Refining a nanobody against a HicA family toxin

The target is a bacterial HicA family toxin from a type II toxin-antitoxin system.

Target sequence: MAVREKRQIEGALERKGFTCRVTDHKYYYYYSLAGKKTLVKTKVSLGGKPKTIGGDLLSFMARQCKLTTPEFLELVDCTMDQKIYERVLFDRGLSLE

Starting nanobody, numbered sequentially along the chain: EVQLVESGGGVVQPGGSLRLSCAASGSIFDDNVMAWYRQAPGKQRELVALIFDDGNIDSADSVKGRFTISRVNAKDTVYLQMNSLRPEDTALYYCYMLQYGRDDDVSYWGQGTLVTVSS

Predicted starting complex, target first:
Amino acid sequence: MAVREKRQIEGALERKGFTCRVTDHKYYYYYSLAGKKTLVKTKVSLGGKPKTIGGDLLSFMARQCKLTTPEFLELVDCTMDQKIYERVLFDRGLSLE
Amino acid sequence: EVQLVESGGGVVQPGGSLRLSCAASGSIFDDNVMAWYRQAPGKQRELVALIFDDGNIDSADSVKGRFTISRVNAKDTVYLQMNSLRPEDTALYYCYMLQYGRDDDVSYWGQGTLVTVSS
Repeated sequence: MAVREKRQIEGALERKGFTCRVTDHKYYYYYSLAGKKTLVKTKVSLGGKPKTIGGDLLSFMARQCKLTTPEFLELVDCTMDQKIYERVLFDRGLSLE
Repeated sequence: EVQLVESGGGVVQPGGSLRLSCAASGSIFDDNVMAWYRQAPGKQRELVALIFDDGNIDSADSVKGRFTISRVNAKDTVYLQMNSLRPEDTALYYCYMLQYGRDDDVSYWGQGTLVTVSS
């Protein structure tokens, strides 16, 4: 099934409005285009192994981002930009203010 | 290591209710996802509902409004409240856990508990 490089996912999240905070994991918090810290967040392990993310973990990350897995892959592959992502969040009832 | 033990399955009439429980034991991390999957005869295993360590939940469209997942973090137990049961909900229900480790994530499966919905 679908698998992506961890670094690719991390980079995509940062380009799409997520800010990384490192503690026991790398936590990614979505900040809206208006600058609001939203309730949308996800995380990845600190270590360099595994180098890829797939399977249930990929699906769970997608759900945390309020996306289906195919939509999350669009975000990671940069066929969905932040404007489109924020519209999806708005349509799904997320408070962006 | 983690062990998952399901309970609460049984035979129920259409429109009835059941509550499934899954007790997790062993080396349980605070950062985990717990979920229920099900597999009906001749079908692929499918996600029913999940709950993240922060309390966020999600569920399959086919069970929304009828099934509710919950957990007691202090006891590492997850529940599935199943209301308005239908014959198509008949399946072997599995407890699942994904633990977020420092370098990797590890998944665990229970043995399953059978739910039969028939008159």

Nothing here is measured in a lab: every structure and every outcome is a computed prediction.

In round 1, following the replacement of the binder's Gly101 with Trp, the complex shows impaired predicted binding. Gly101, in CDR3, makes a backbone hydrogen bond to the target's His25, whereas the Trp variant cannot be placed on the target with confidence. The large indole may be hard to fit where the backbone approaches so closely. The starting design remains the running best.

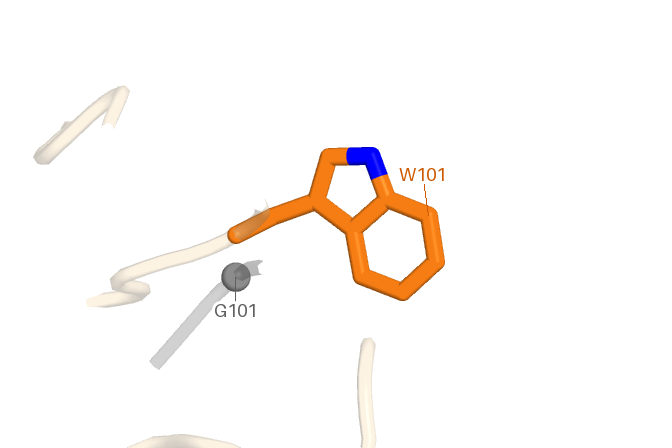
Gly101 to Trp, with no target residue near enough to draw; in the close-ups, old side chains are gray, new ones orange and target residues blue. Here and below, any dashes link polar atoms that lie close in one sampled model; some don't hold up in repeat predictions, and the text doesn't count them.

In round 2, the variant Leu50 to Val is predicted to be affinity-enhancing. Both side chains at this CDR2 position rest against the target's Phe60. With Val, the binder's framework Leu47 also reaches Phe60, and its Asp104 meets the target's Lys49. A shorter hydrophobic side chain may let the surfaces settle closer together. Val50 enters the running best.

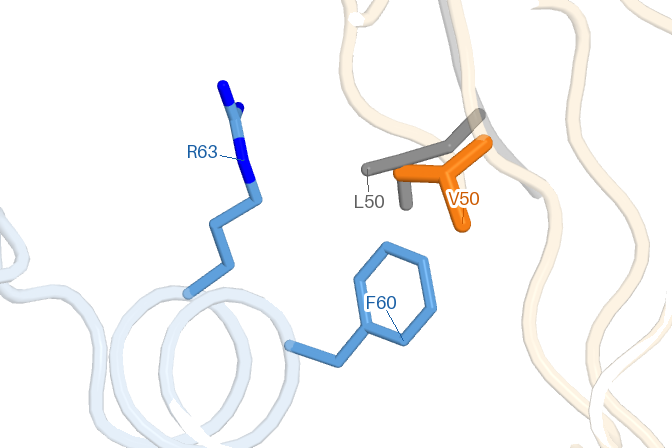
Leu50 to Val, with the target's Phe60 and Arg63.

Round 3 combines Phe52 to Val with Asp53 to Glu in CDR2, and per the model the pair probably lowers affinity sharply. In the running best, Phe52 lies against the target's Phe60 and Gln64, and Asp53 forms a salt bridge with the target's Lys43. The variant has no reliable docked position. Removing a ring and lengthening an acidic side chain could each do harm, and this round cannot separate them. Neither is kept.

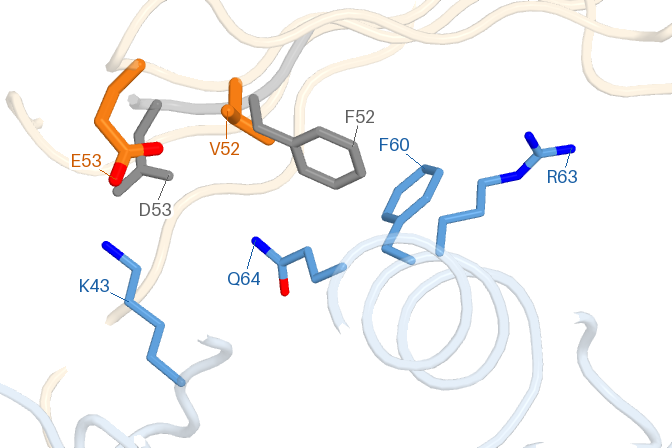
Phe52 to Val and Asp53 to Glu, laid onto the earlier pose, with the target's Lys43, Phe60, Arg63 and Gln64.

In round 4, following Gly101 to Leu and Asp105 to Tyr in CDR3, the complex shows improved predicted binding. Asp105 only grazes the target's Ser45 and Leu57, while Tyr105 settles against its Pro50 and Leu57, nonpolar partners well suited to a ring. Leu101 just brushes the target's His25 and Ser45. The binder's Tyr96 gains a hydrogen bond to the target's Asp56, and its Arg102 gains side-chain contact with the target's Leu46 while losing a backbone bond to Gly47. The credit belongs to the pair, and both are carried forward.

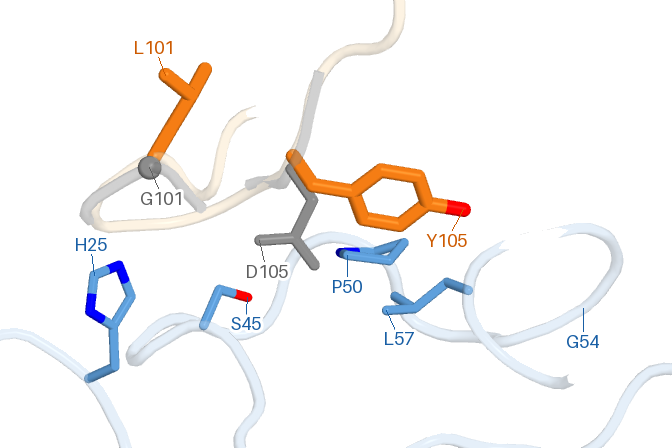
Asp105 to Tyr and Gly101 to Leu, with the target's His25, Ser45, Pro50, Gly54 and Leu57.

In round 5, the variant with Phe52 to Trp, Tyr96 to Trp, Arg102 to Phe and Asp104 to Ser is predicted to be strongly affinity-lowering. Beforehand, Phe52 and Tyr96 both touch the target's Phe60, Tyr96 bonds to its Asp56, Arg102 holds its Leu46, and Asp104 makes only glancing contacts. Afterwards, no dependable complex emerges. Two larger rings might crowd Phe60, but no single replacement can be blamed. All four are dropped.

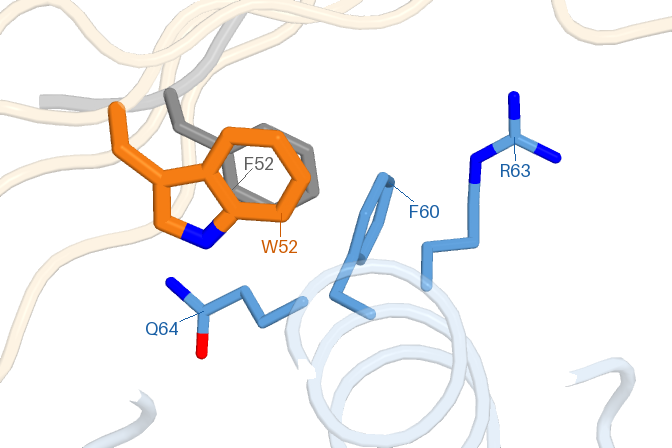
Phe52 to Trp, with the target's Phe60, Arg63 and Gln64.

Round 6 tests Phe52 to Thr alone, and per the model it probably lowers affinity by a large margin. Thr still reaches the target's Gln64 but no longer its Phe60. The binder's Asp53 and Asp54 gain hydrogen bonds to Gln64, but Asp54 loses its salt bridge with the target's Lys41. The binder's Asp31 and Arg102 also lose contacts, with the target's His25 and Leu46 respectively. The ring seems to brace much of the interface, and new polar bonds do not make up for it. Phe52 stays.

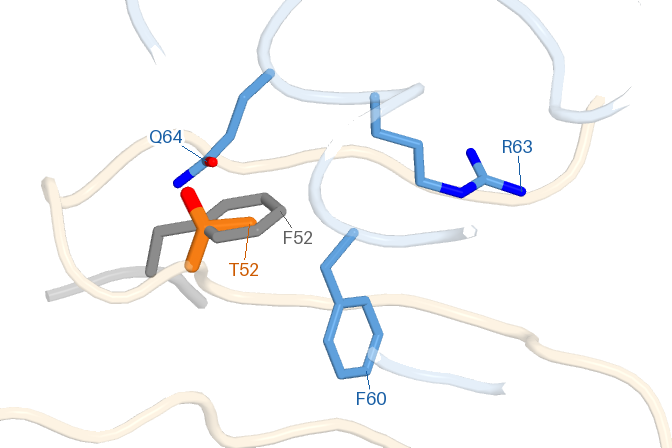
Phe52 to Thr, with the target's Phe60, Arg63 and Gln64.

In round 7, following Asp58 to Tyr and Leu101 to Gln, the complex shows impaired predicted binding. Tyr58, in CDR2, still lies against the target's Arg63 but cannot form the salt bridge that Asp makes. Gln101, like Leu, only skims the target's His25 and Ser45. The binder's Leu47 also parts from Arg63, and its Arg102 loses side-chain contact with the target's Leu46. The missing charge pair is a plausible cause, though it is not isolated. The running best is unchanged.

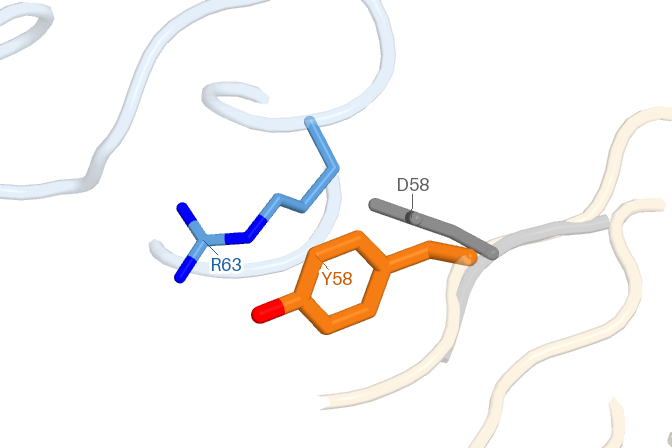
Asp58 to Tyr, with the target's Arg63.

In round 8, the variant Tyr105 to Ala is predicted to be affinity-lowering. A methyl group hardly reaches the target's Pro50 and Leu57, which the ring covers. This single replacement shows that the Tyr side chain contributes, probably by burying nonpolar surface, and it supports a role for Tyr105 in the gain of round 4. Tyr is retained.

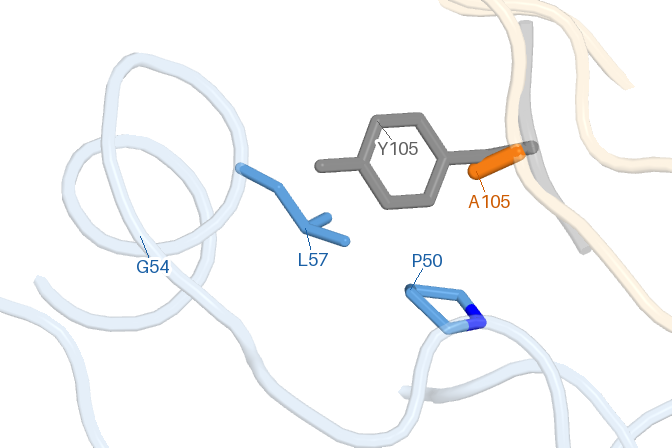
Tyr105 to Ala, with the target's Pro50, Gly54 and Leu57.

Round 9 changes Tyr96 to Glu in CDR3, and per the model this probably lowers affinity severely. Tyr96 hydrogen-bonds to the target's Asp56 and leans on both Asp56 and Phe60, while the Glu variant finds no trustworthy binding position. Glu removes the ring and would bring a negative charge up to another, a likely source of repulsion. It is discarded.

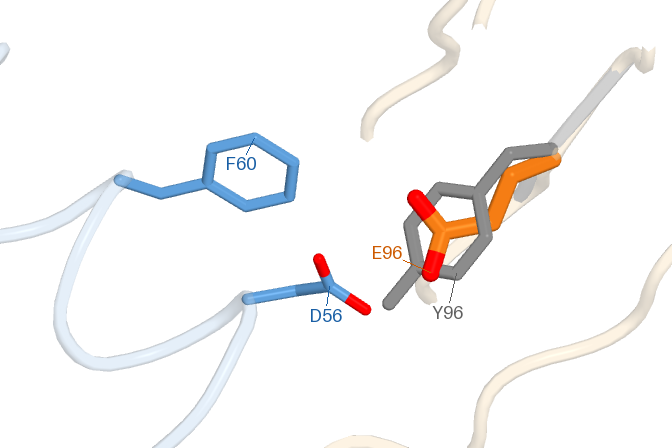
Tyr96 to Glu, laid onto the earlier pose, with the target's Asp56 and Phe60.

In round 10, following Asp104 to Val in CDR3, the complex shows impaired predicted binding. Asp104 lightly touches the target's Ser45, Lys49 and Pro50, and Val lightly touches the last two. Such faint contacts do not explain the loss, although a negative charge near Lys49 may be useful. Asp104 remains.

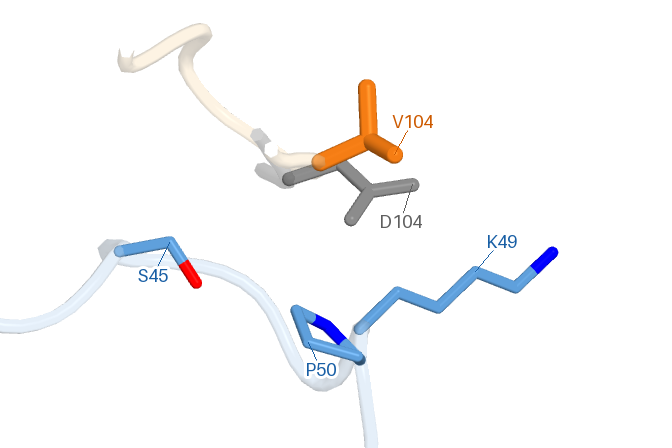
Asp104 to Val, with the target's Ser45, Lys49 and Pro50.

In round 11, the variant Asp103 to Tyr is predicted to be affinity-enhancing. Asp at this CDR3 position sits against the target's Gly47, while Tyr lies against its Leu46. A ring on a leucine probably buries more nonpolar surface than a carboxylate beside a glycine. The gain comes even though the binder's Asp31 loses a hydrogen bond to the target's His25. Tyr103 joins the running best.

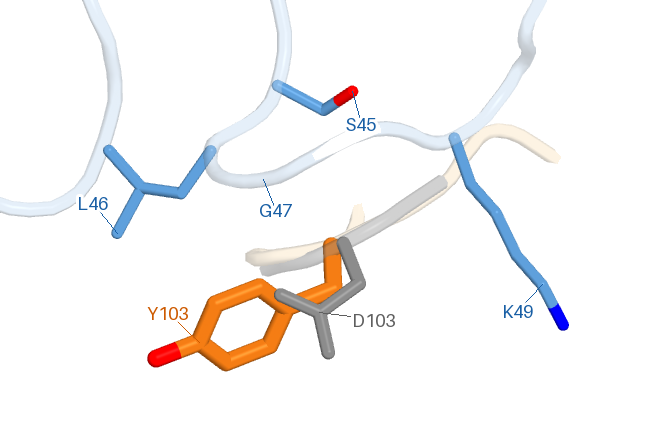
Asp103 to Tyr, with the target's Ser45, Leu46, Gly47 and Lys49.

Round 12 brings together Val33 to Arg, Val50 to Ser, Phe52 to Thr and Leu98 to Tyr, and per the model the set probably lowers affinity greatly. All four original side chains, drawn from the three CDRs, touch the target's Phe60, and Leu98 also meets its Leu57. The variant cannot be docked convincingly. Charged and polar groups seem ill suited to this hydrophobic cluster, but Thr52 is already damaging alone, so little can be said of the other three. None is kept.

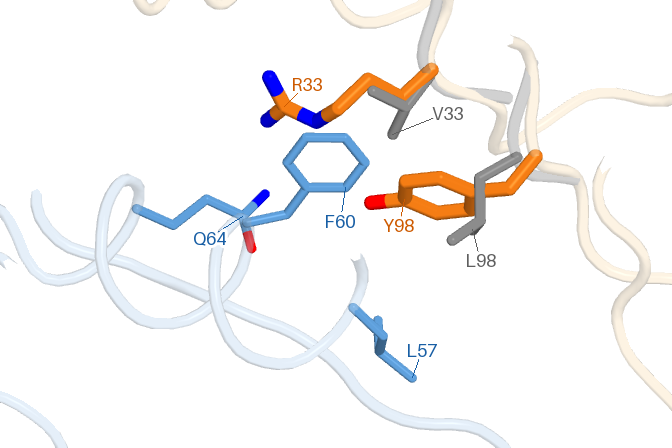
Leu98 to Tyr and Val33 to Arg, laid onto the earlier pose, with the target's Leu57, Phe60 and Gln64.

In round 13, following Asp58 to Leu and Arg102 to Val, the complex shows greatly impaired predicted binding. Asp58 pairs with the target's Arg63, whereas Leu58 makes no consistent contact. Arg102 holds the target's Leu46 through both backbone and side chain, but Val102 turns up against its Phe60, with a backbone hydrogen bond to its Gln64. The binder has moved to a different pose, perhaps because two separate anchors change at once. Both replacements are set aside.

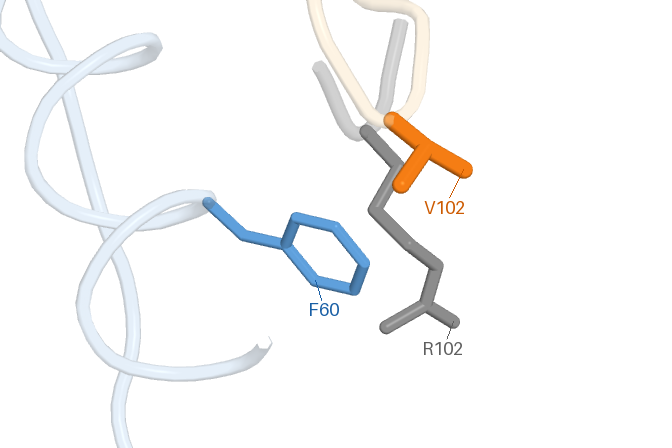
Arg102 to Val, with the old binder laid onto the new pose and the target's Phe60 drawn.

In round 14, the variant Asp53 to Ser is predicted to be affinity-lowering. The salt bridge with the target's Lys43 dwindles to a passing touch, and the binder's neighboring Asp54 no longer nestles against the target's Lys41. A short, neutral side chain appears to be a poor substitute for a carboxylate beside these lysines. Asp53 stays.

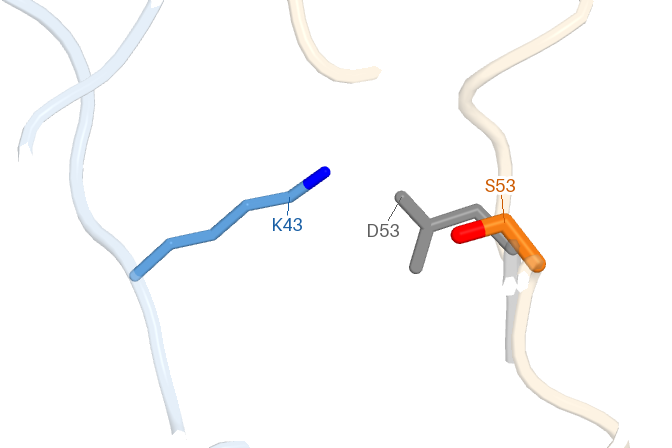
Asp53 to Ser, with the target's Lys43.

Round 15 combines Val33 to Ala, Asn56 to Ser, Tyr96 to His and Ser107 to Val, and per the model the set probably boosts affinity. Ala33, in CDR1, keeps the contact with the target's Phe60. His96 does what Tyr does, hydrogen-bonding to the target's Asp56 and resting against Asp56 and Phe60. The binder's position 56, in CDR2, has no lasting contact either way. Val107, in CDR3, now grazes the target's Asp56, and the binder's Leu98 gains contact with it too. Smaller side chains at 33 and 96 may allow a snugger fit, but the gain cannot be assigned to any one replacement. All four enter the running best.

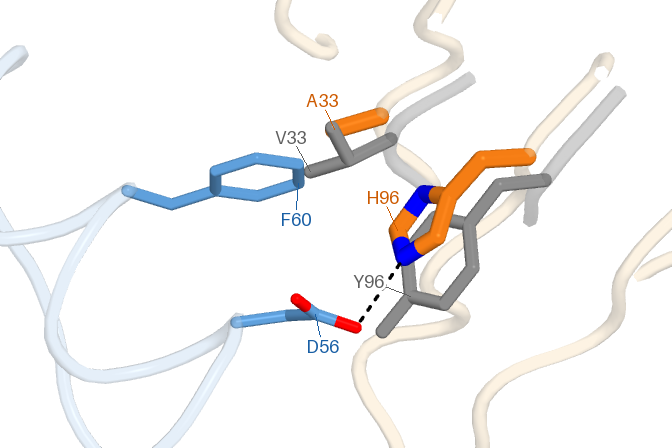
Tyr96 to His and Val33 to Ala, with the target's Asp56 and Phe60.

In round 16, following Asp31 to Thr in CDR1, the complex shows essentially unchanged predicted binding. Asp31 forms a salt bridge with the target's Lys43 but also sits near the like charge of its Asp24. Thr has neither interaction and only brushes the target's His25 and Lys43. The lost attraction and the relieved repulsion may roughly cancel. The running best keeps Asp31.

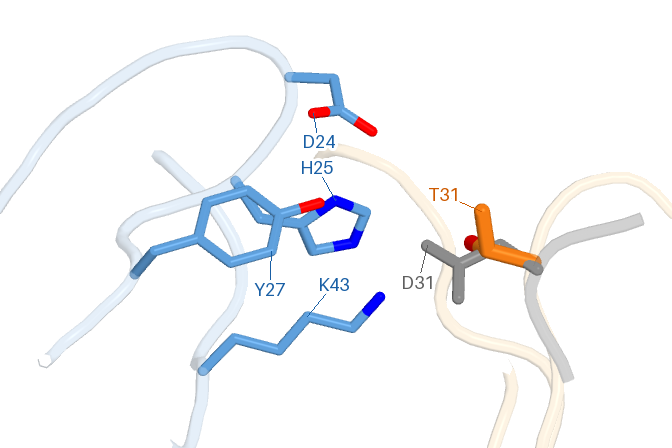
Asp31 to Thr, with the target's Asp24, His25, Tyr27 and Lys43.

In round 17, the variant Asp53 to Pro is predicted to be affinity-lowering. The salt bridge with the target's Lys43 disappears, and Pro instead touches the target's Thr68, outside the usual site. Proline may distort the loop, but as with Ser, the missing charge is a likely factor. Asp53 is retained.

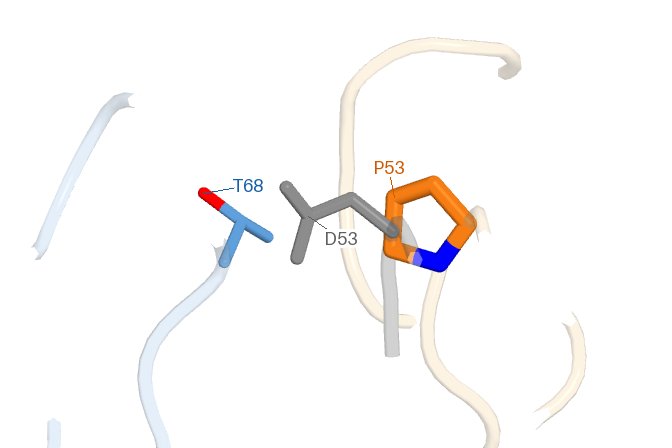
Asp53 to Pro, with the old binder laid onto the new pose and the target's Thr68 drawn.

The best design overall comes from round 15 and carries Val33 to Ala, Leu50 to Val, Asn56 to Ser, Tyr96 to His, Gly101 to Leu, Asp103 to Tyr, Asp105 to Tyr and Ser107 to Val. It is predicted to bind far better than the start, with a confidently modelled interface.

Final sequence: EVQLVESGGGVVQPGGSLRLSCAASGSIFDDNAMAWYRQAPGKQRELVAVIFDDGSIDSADSVKGRFTISRVNAKDTVYLQMNSLRPEDTALYYCHMLQYLRYDYVVYWGQGTLVTVSS

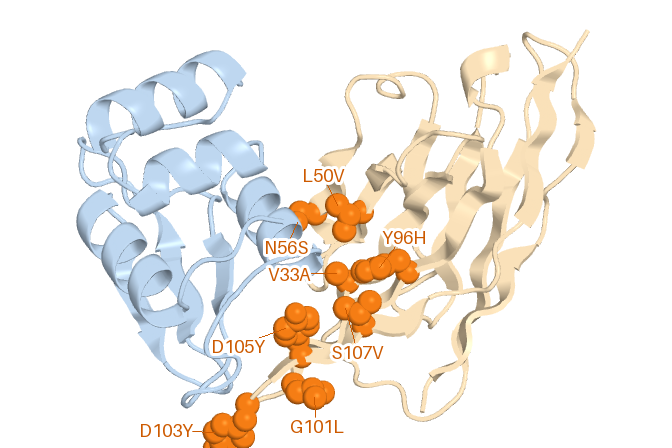
The whole final complex, with the target pale blue, the binder pale orange and the side chains that differ from the start as orange spheres.

For this target, the predictions favor a close-fitting, largely hydrophobic cluster around its Phe60. The binder supplies Phe52, small side chains at 33 and 50, and Leu47 and Leu98. At binder position 96, a ring that can hydrogen-bond to the target's Asp56 suits the site, whether His or Tyr, and the framework's Tyr37 bonds to the same residue.

Around that cluster, the predictions favor acidic binder residues facing basic target residues: Asp53 with Lys43, Asp54 with Lys41 and Asp58 with Arg63. In CDR3 they favor Tyr103 against the target's Leu46 and Tyr105 against its Pro50 and Leu57. The best design also keeps Tyr100 against the target's His25 and Lys43, Arg102 along its Leu46, and Asp104 near its Lys49. Binder position 31, caught between opposite charges, accepts Asp or Thr.

The predictions argue against losing the ring at binder position 52 or 105, placing an acid at 96, removing the charge at 53, or using Trp at 101 or Val at 104. Replacing Asp58 or Arg102 also looks risky, although those changes are only seen in combination with others.